Side-chain swaps in a minibinder directed at a DUF4287 domain-containing protein

The site on this DUF4287 domain-containing protein posed two chemical problems at once. Its helices exposed tryptophan, methionine and valine side chains, which a binder could shield from water. The neighboring strands and loops carried many arginines and lysines mixed with acidic residues, and such charges are costly to bury without a partner.

Target sequence: MPQVKSRSESRISDAAVVRATGWTWDHWFRLLDARCATALTHREIVELVAEMTPRTSGWWQQMITVQYEQARGLRAPHERPDGFEISASKTVRVPVDRLYRAWSRRQTRDAWLPEPALDVRKAKKERSMRIAWPDGRTNVDVHFYATGDEKSRVSVQHGRLDDAEEAEACKRYWRERLASLKERLEG

Starting binder, 89 residues: SLDDLIDALRRNDRDAFLSLLKDMYREVFGDDDDDDDDDDDDDALDDDVQLFFNVLWYALVDEEGYDEDEARDLIRSAVRDAIFDIRNQ

In silico complex, binder last:
Amino acid sequence: MPQVKSRSESRISDAAVVRATGWTWDHWFRLLDARCATALTHREIVELVAEMTPRTSGWWQQMITVQYEQARGLRAPHERPDGFEISASKTVRVPVDRLYRAWSRRQTRDAWLPEPALDVRKAKKERSMRIAWPDGRTNVDVHFYATGDEKSRVSVQHGRLDDAEEAEACKRYWRERLASLKERLEG
Amino acid sequence: SLDDLIDALRRNDRDAFLSLLKDMYREVFGDDDDDDDDDDDDDALDDDVQLFFNVLWYALVDEEGYDEDEARDLIRSAVRDAIFDIRNQ
């Protein structure tokens, strides 16, 4: 059976956490499990981590806590402390002005984004757009990056989502739309 | 350090904040020099952004008492910009 790495797992190496704390991720997770940390709040887990490694920075104490919560399913996919948000991005072999125009000019946008009533609240040419989403409650922030003369990247953040199921659907939606955008601009 | 990063936020020094975020990211992930712009980079970038956002949000809101909306606004784009800059060096 082929081993398939989960796309939603953090990729922080054992080398990094051993340098910072002296223990591998597996060791940390076993220590926290032994203390029944799955029954604790985020703050309580942070306090427990701090007791175990008091000389480690607050940054690493928080990092260990979040990684543990993810590994033990205490955080749903795409869950942030203040709600659900997804990000999706795509690198496209065109200059950033062409990528931006595919979003800013309605006729060009209609070709790949089937949302007839986009409300662009703010735009900085070739840098960003803020869109009030047609559902009346979520917002989309779009960022544009020039990565070369004939390369650019667009990043979409769609936040204020209600739950993990909506977030997964939203991620799939944007992944498909951005793939269509890339195909149209490069084709 | 986290203390330095919070001090940069308190001074409203975005350049210092971004520089410190980049240092923290490199400490965790090292240099990733893959210049090949592939579709698979999207998921790895998103995972890194989510992790750093979560850690910083808790540090700002739970430990330093920042307003939740203010913290979200301050770190959301800064984390993305810092990680993007490193991954596209």

All structures and outcomes were computed rather than measured, with the effect of each swap inferred from a predicted complex. In the starting design, helices 1 to 3 met the nonpolar patch around target Trp59, an acidic loop lay near target lysines, and helix 4 crossed the strands. Each candidate was made from, and compared with, the best design so far. Swapped residues always belong to the binder.

(1) In this model, swapping Asp37 to Ser, Phe52 to Ile and Phe84 to Thr appeared to leave the binder no better or worse at binding. Ser37 lost the salt bridge to target Lys151, and Ile52 still rested on target Trp59. Thr84 kept target Tyr145 but gave up Thr147 and Arg153. The lost contacts seemed dispensable in this combination, and the starting design was retained.

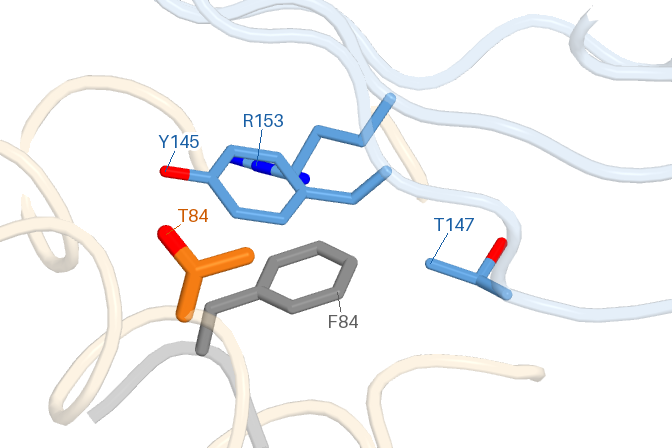
Binder Phe84 to Thr, with the old side chain in gray, the new one in orange, and target Tyr145, Thr147 and Arg153 in blue. Throughout, dashed lines are the polar contacts of just the one model drawn; only those that persist from model to model count as bonds in the text.

(2) For this binder, Arg76 to Leu was predicted to hinder binding. The helix 4 arginine had formed salt bridges with target Glu85 and Asp141, despite lying near target Arg80, and had leaned on target Gln157. Leucine only grazed these four residues, which suggested that this polar surface needed a side chain able to pair with a charge. The swap was discarded.

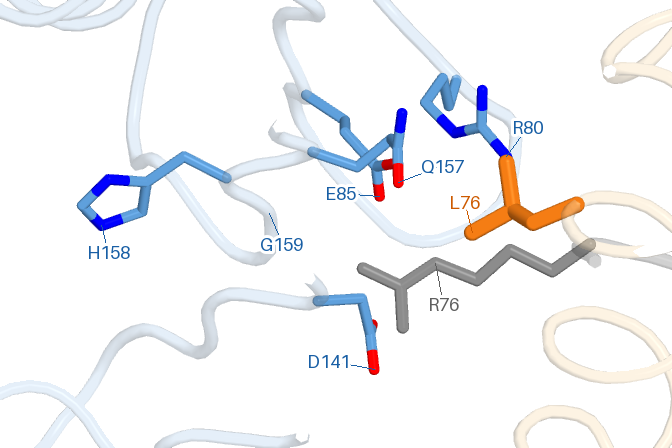
Binder Arg76 to Leu beside target Arg80, Glu85, Asp141 and Gln157.

(3) The prediction for Ser77 to Asp was that it strengthened binding. Both side chains, on helix 4, made only glancing contact with target His143. Elsewhere, binder Leu51 reached target Gln67, binder Arg72 no longer lay close to the like charge of target Arg160, and binder Trp57 left target Asp82. The local contacts did not explain the gain. Asp77 was carried forward.

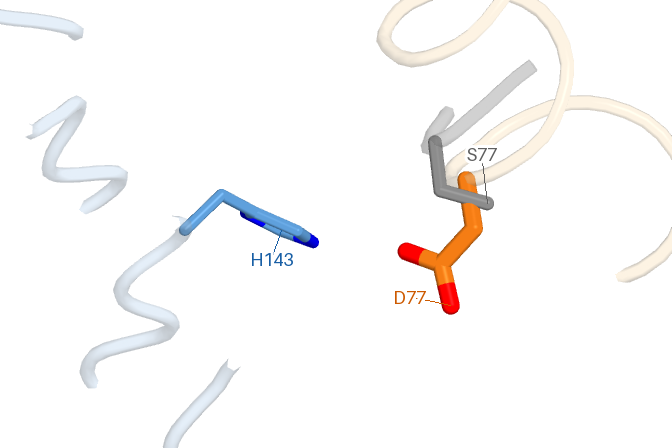
Binder Ser77 to Asp beside target His143.

(4) Applied to the best design so far, Asn54 to Asp favored binding in the model. The helix 3 asparagine had merely brushed target Glu79 and Arg80, whereas aspartate settled against that arginine and formed a salt bridge. Adding a complementary charge with almost no change in size probably accounted for the gain. Binder Asp77 also acquired a hydrogen bond to target His143, while binder Asp37 lost its bridge to target Lys151. Asp54 was carried forward.

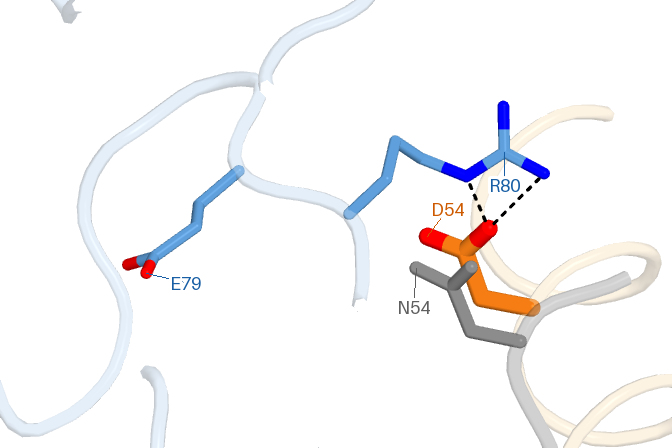
Binder Asn54 to Asp beside target Glu79 and Arg80.

(5) For binding to the target, Asp47 to Glu was computed to be neutral. The extra methylene left this helix 3 residue still only skirting target Arg11. Binder Leu2 gained contact with target Trp59, but the links from binder Asp43 to target Lys171 and from binder Asp77 to target His143 were lost. The candidate was set aside.

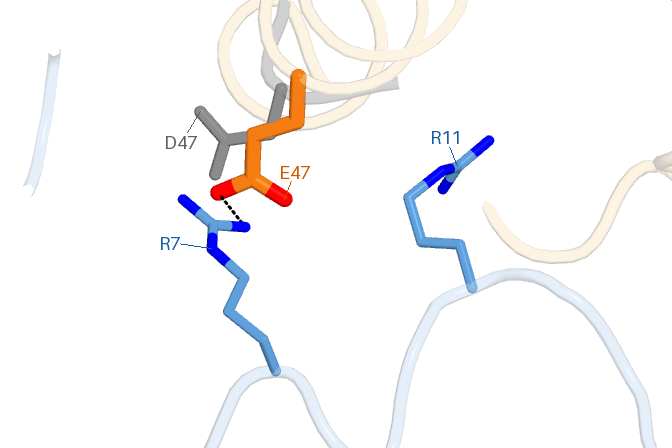
Binder Asp47 to Glu near target Arg7 and Arg11.

(6) In the Met24 to Gln variant, the predicted association with the target was weaker than in the best design so far. Both residues lay against target Trp59 from helix 2, although binder Val28 lost contact with target Met63 after the swap. A polar amide was probably a poorer neighbor for the indole ring than a thioether of similar length. Met24 was retained.

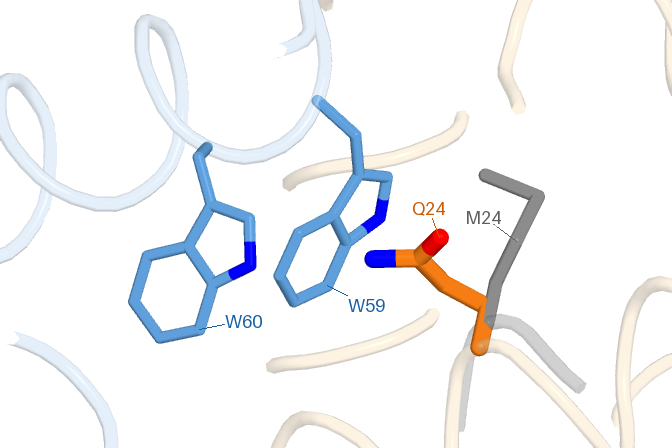
Binder Met24 to Gln beside target Trp59 and Trp60.

(7) In this model, Leu51 to Gly, Glu63 to Arg and Asn88 to Asp together appeared to leave the binder far worse at binding. Leu51, on helix 3, had covered target Ile12, Met63 and Gln67, and glycine kept none of these contacts. Arg63 lost the glutamate's faint contact with target Gly58 and Gln62, while Asp88, on helix 4, gained a salt bridge to target Arg153. Glycine both removes nonpolar surface and destabilizes helices, making it a plausible cause, but no candidate isolated it. All three swaps were discarded.

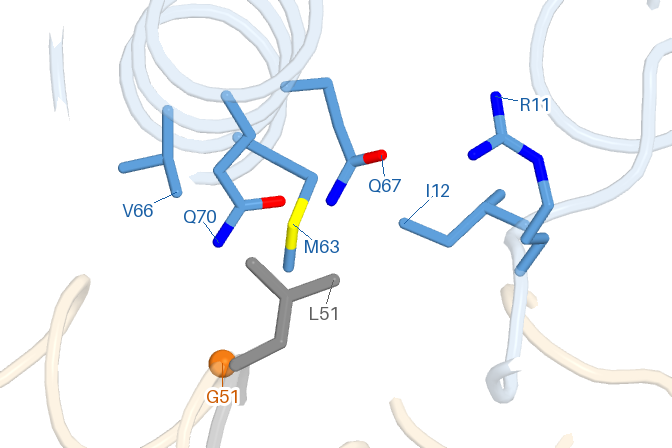
Binder Leu51 to Gly among target Ile12, Met63, Val66 and Gln67.

(8) For this binder, Asp47 to Phe hindered modelled binding. The ring lay against target Arg11 and Ile12, where aspartate had scarcely reached the arginine. However, binder Asp46 lost a hydrogen bond to the backbone of target Ser89, and binder Val55 left target Val66. The added bulk may have shifted helix 3, or the negative charge may have been missed on this basic surface. The swap was not kept.

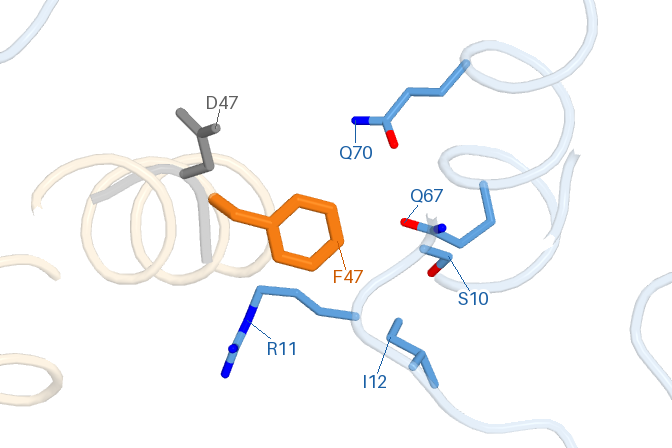
Binder Asp47 to Phe near target Arg11, Ile12, Gln67 and Gln70.

(9) The prediction for Asp47 to Glu, Arg76 to Glu and Arg87 to Tyr was that together they strengthened binding. Glu47 now formed a salt bridge with target Arg11. Arg76 had paired with target Asp141 while lying near target Arg130, and Glu76 reversed this, pairing with the arginine while lying near the aspartate. Tyr87, on helix 4, made no lasting contact, where arginine had grazed target Arg153. Since Glu47 alone had been neutral, the gain presumably required at least one other swap, perhaps through a more negative charge facing the basic strands. All three were carried forward.

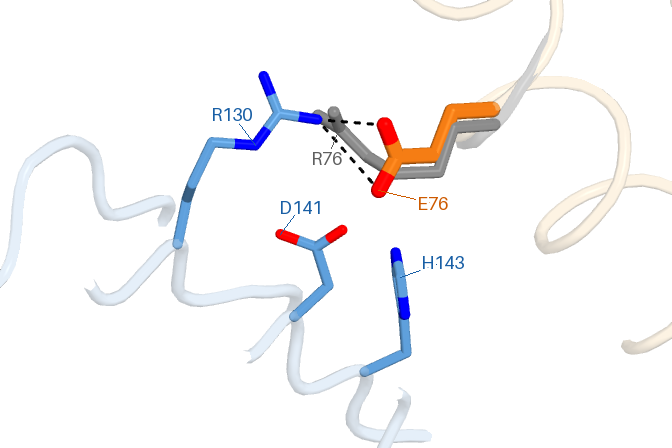
Binder Arg76 to Glu beside target Arg130, Asp141 and His143.

(10) For binding to the target, Asp81 to Tyr was predicted to be detrimental. The helix 4 aspartate had formed a salt bridge with target Arg127. Tyrosine instead lay against target Arg127 and Tyr145 and hydrogen-bonded to the target backbone at Arg127 and Phe144. These additions apparently did not repay the lost charge pair and the helix 3 contacts lost with target Arg80 and Val66. Asp81 was retained.

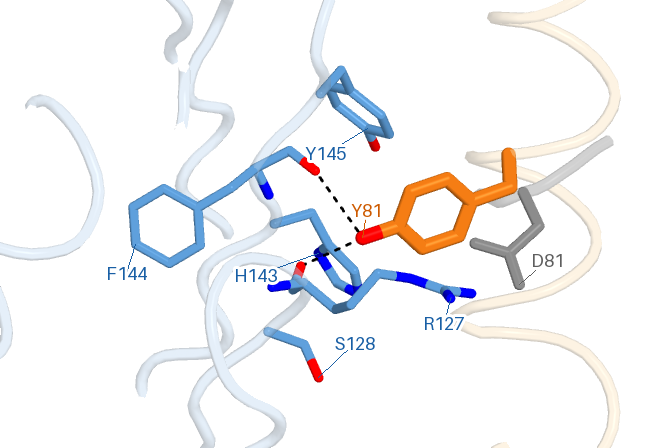
Binder Asp81 to Tyr beside target Arg127, Phe144 and Tyr145.

(11) In the Asp43 to Tyr variant, computed binding was weaker than in the best design so far. Asp43, at the start of helix 3, had bridged to both Lys171 and Arg175 of the target. Tyrosine only skimmed target Arg11 and Ser89, so the loss of both charge pairs was the likely cause. Asp43 was retained.

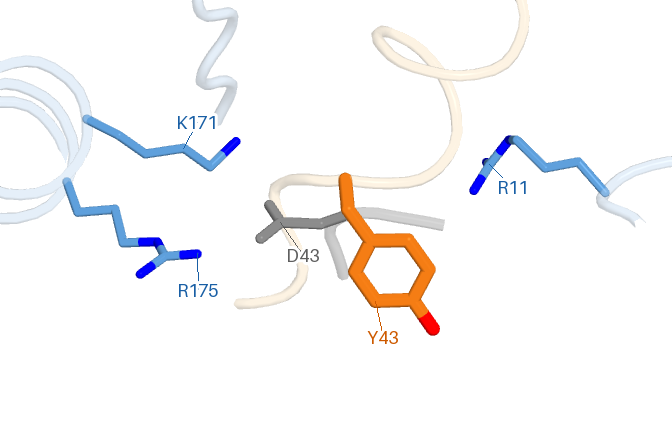
Binder Asp43 to Tyr near target Arg11, Lys171 and Arg175.

(12) In this model, Val28 to Thr appeared to leave binding no better or worse. The helix 2 valine had touched target Ile12, Trp59, Trp60 and Met63. Threonine, similar in shape but bearing a hydroxyl, stayed on target Ile12 and hydrogen-bonded to target Trp59, which may have offset the reduced nonpolar contact. The swap was not adopted.

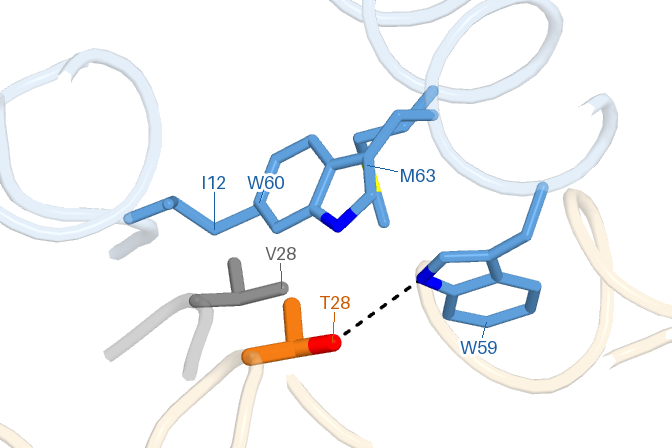
Binder Val28 to Thr among target Ile12, Trp59, Trp60 and Met63.

(13) For this binder, Glu27 to Leu, Arg80 to Thr and Asp81 to Tyr were together predicted to hinder binding severely. On helix 2, position 27 exchanged a hydrogen bond to target Trp60 for one from its backbone to target Arg19. On helix 4, Thr80 still met target His143 but lost the arginine's hydrogen bond to target Gln157, and Tyr81 again gave up the bridge to target Arg127. Tyr81 alone had done less harm, so the other swaps probably contributed, although their shares could not be separated. None was kept.

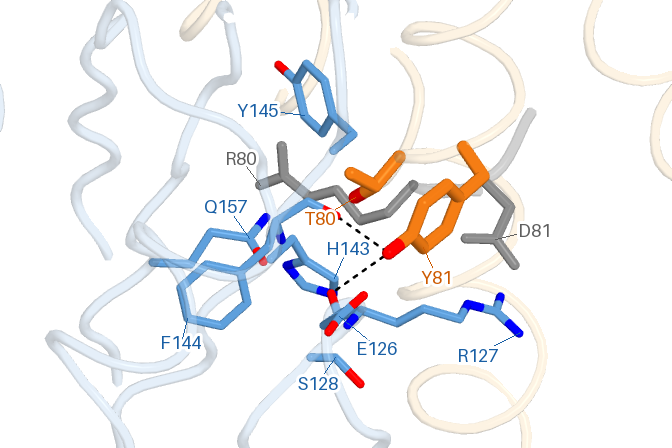
Binder Arg80 to Thr and Asp81 to Tyr beside target Arg127, His143, Tyr145 and Gln157.

(14) The prediction for Gln50 to Asp was that it left binding unchanged. Glutamine had rested on target Arg80 from helix 3, and aspartate added a salt bridge to it and a hydrogen bond to target Ser87. That arginine was already paired with binder Asp54 and now lost contact with binder Phe53, so a second acid may have offered little. Gln50 was retained.

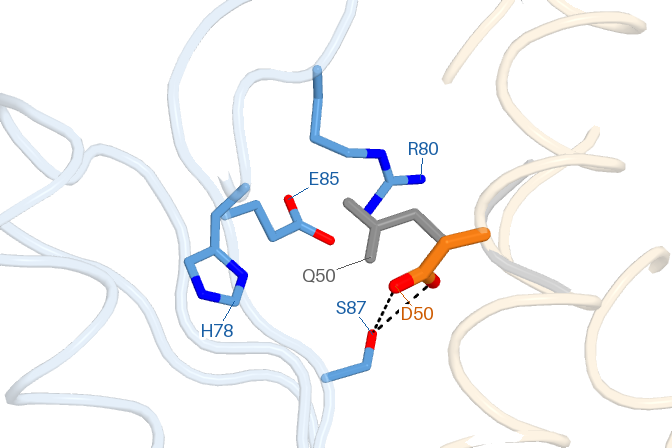
Binder Gln50 to Asp beside target Arg80, Glu85 and Ser87.

(15) Applied to the best design so far, Phe84 to His was neutral for modelled binding. Histidine preserved the helix 4 contact with target Tyr145 and added one with target Arg127. As with threonine in the first candidate, the position seemed tolerant of a smaller, more polar residue. Phe84 was retained.

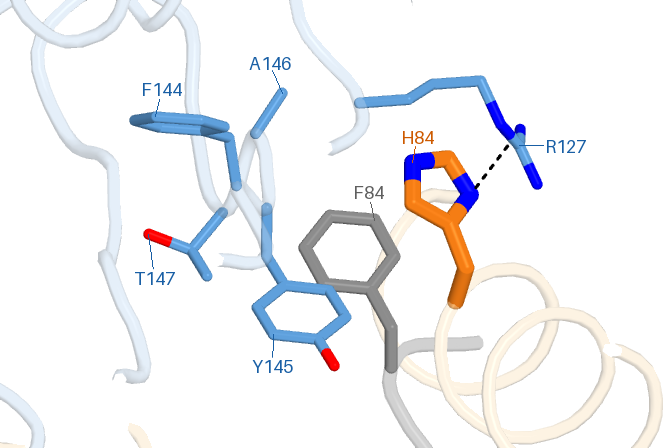
Binder Phe84 to His beside target Arg127, Tyr145 and Thr147.

(16) For binding to the target, Phe52 to Val was computed to be detrimental. Valine still touched target Trp59, but along helix 3 binder Leu56 left that tryptophan and binder Val55 left target Val66. Isoleucine had been tolerated here alongside two other swaps, so insufficient size seemed a likelier explanation than the missing aromatic ring. Phe52 was retained.

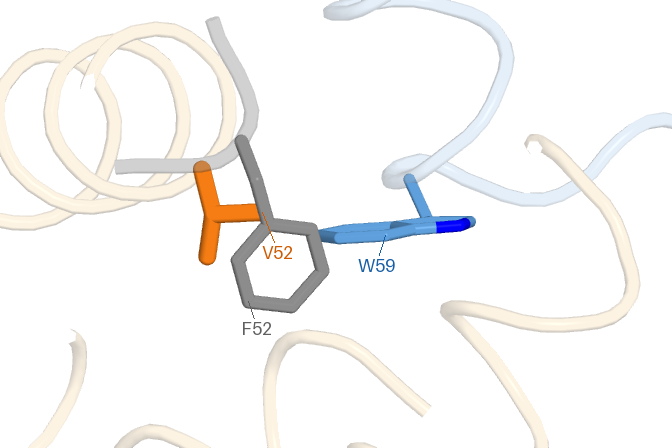
Binder Phe52 to Val beside target Trp59.

(17) In the Phe29 to Leu variant, the predicted hold on the target was weaker than in the best design so far. Both side chains met target Arg11 and Ile12 from helix 2. However, binder Val28, Leu51 and Leu56 lost their respective contacts with target Met63, Val66 and Trp59, suggesting that the larger ring helped to seat the surrounding nonpolar cluster. Phe29 was retained.

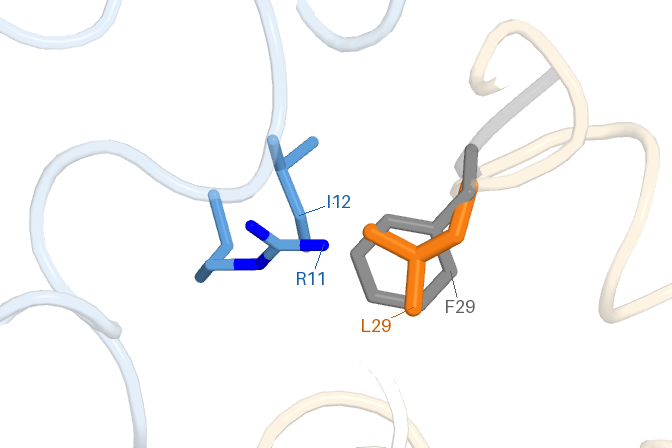
Binder Phe29 to Leu beside target Arg11 and Ile12.

The best design overall was candidate 9, which carried Asp47 to Glu, Asn54 to Asp, Arg76 to Glu, Ser77 to Asp and Arg87 to Tyr. It was predicted to bind far better than the starting design, and its interface was modelled with confidence.

Final sequence: SLDDLIDALRRNDRDAFLSLLKDMYREVFGDDDDDDDDDDDDDALDEDVQLFFDVLWYALVDEEGYDEDEARDLIEDAVRDAIFDIYNQ

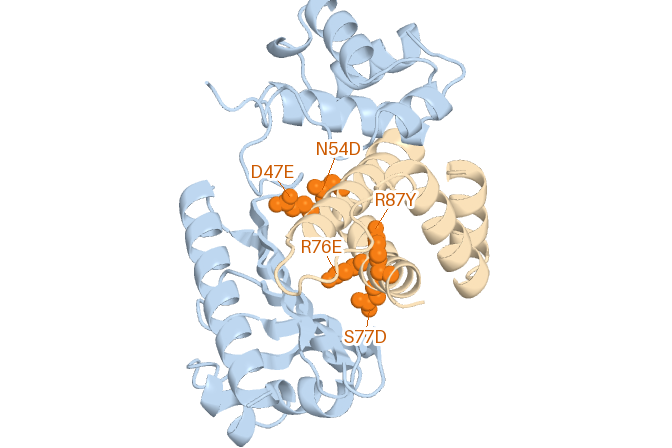
The whole final complex, with the target in pale blue, the binder in pale orange and the side chains that differ from the start as orange spheres.

The predictions favored a binder that kept a nonpolar cluster over target Ile12, Trp59, Met63 and Val66. Binder Met24, Phe29, Leu51, Phe52 and Val55 supplied much of this cover, with Tyr58 extending it toward target His42 and Arg75. A polar residue at binder position 24, leucine at 29 and valine at 52 were disfavored, as was a combination placing glycine at 51. Positions 28 and 84 accepted some polarity.

Around this cluster, the predictions favored acids facing the target's basic residues: binder Asp43 with target Lys171 and Arg175, Asp54 with target Arg80, and Asp81 with target Arg127. Binder Glu47 and Glu76, paired with target Arg11 and Arg130, were favored as part of a combination, and Asp77 helped without a clear partner. Binder Arg80, reaching target Gln157, appeared worth preserving, although it was never changed alone. The swaps to avoid were those that traded a salt bridge for an uncharged, bulky side chain, even one that touched more of the target, while a second acid on an already paired arginine brought no predicted gain.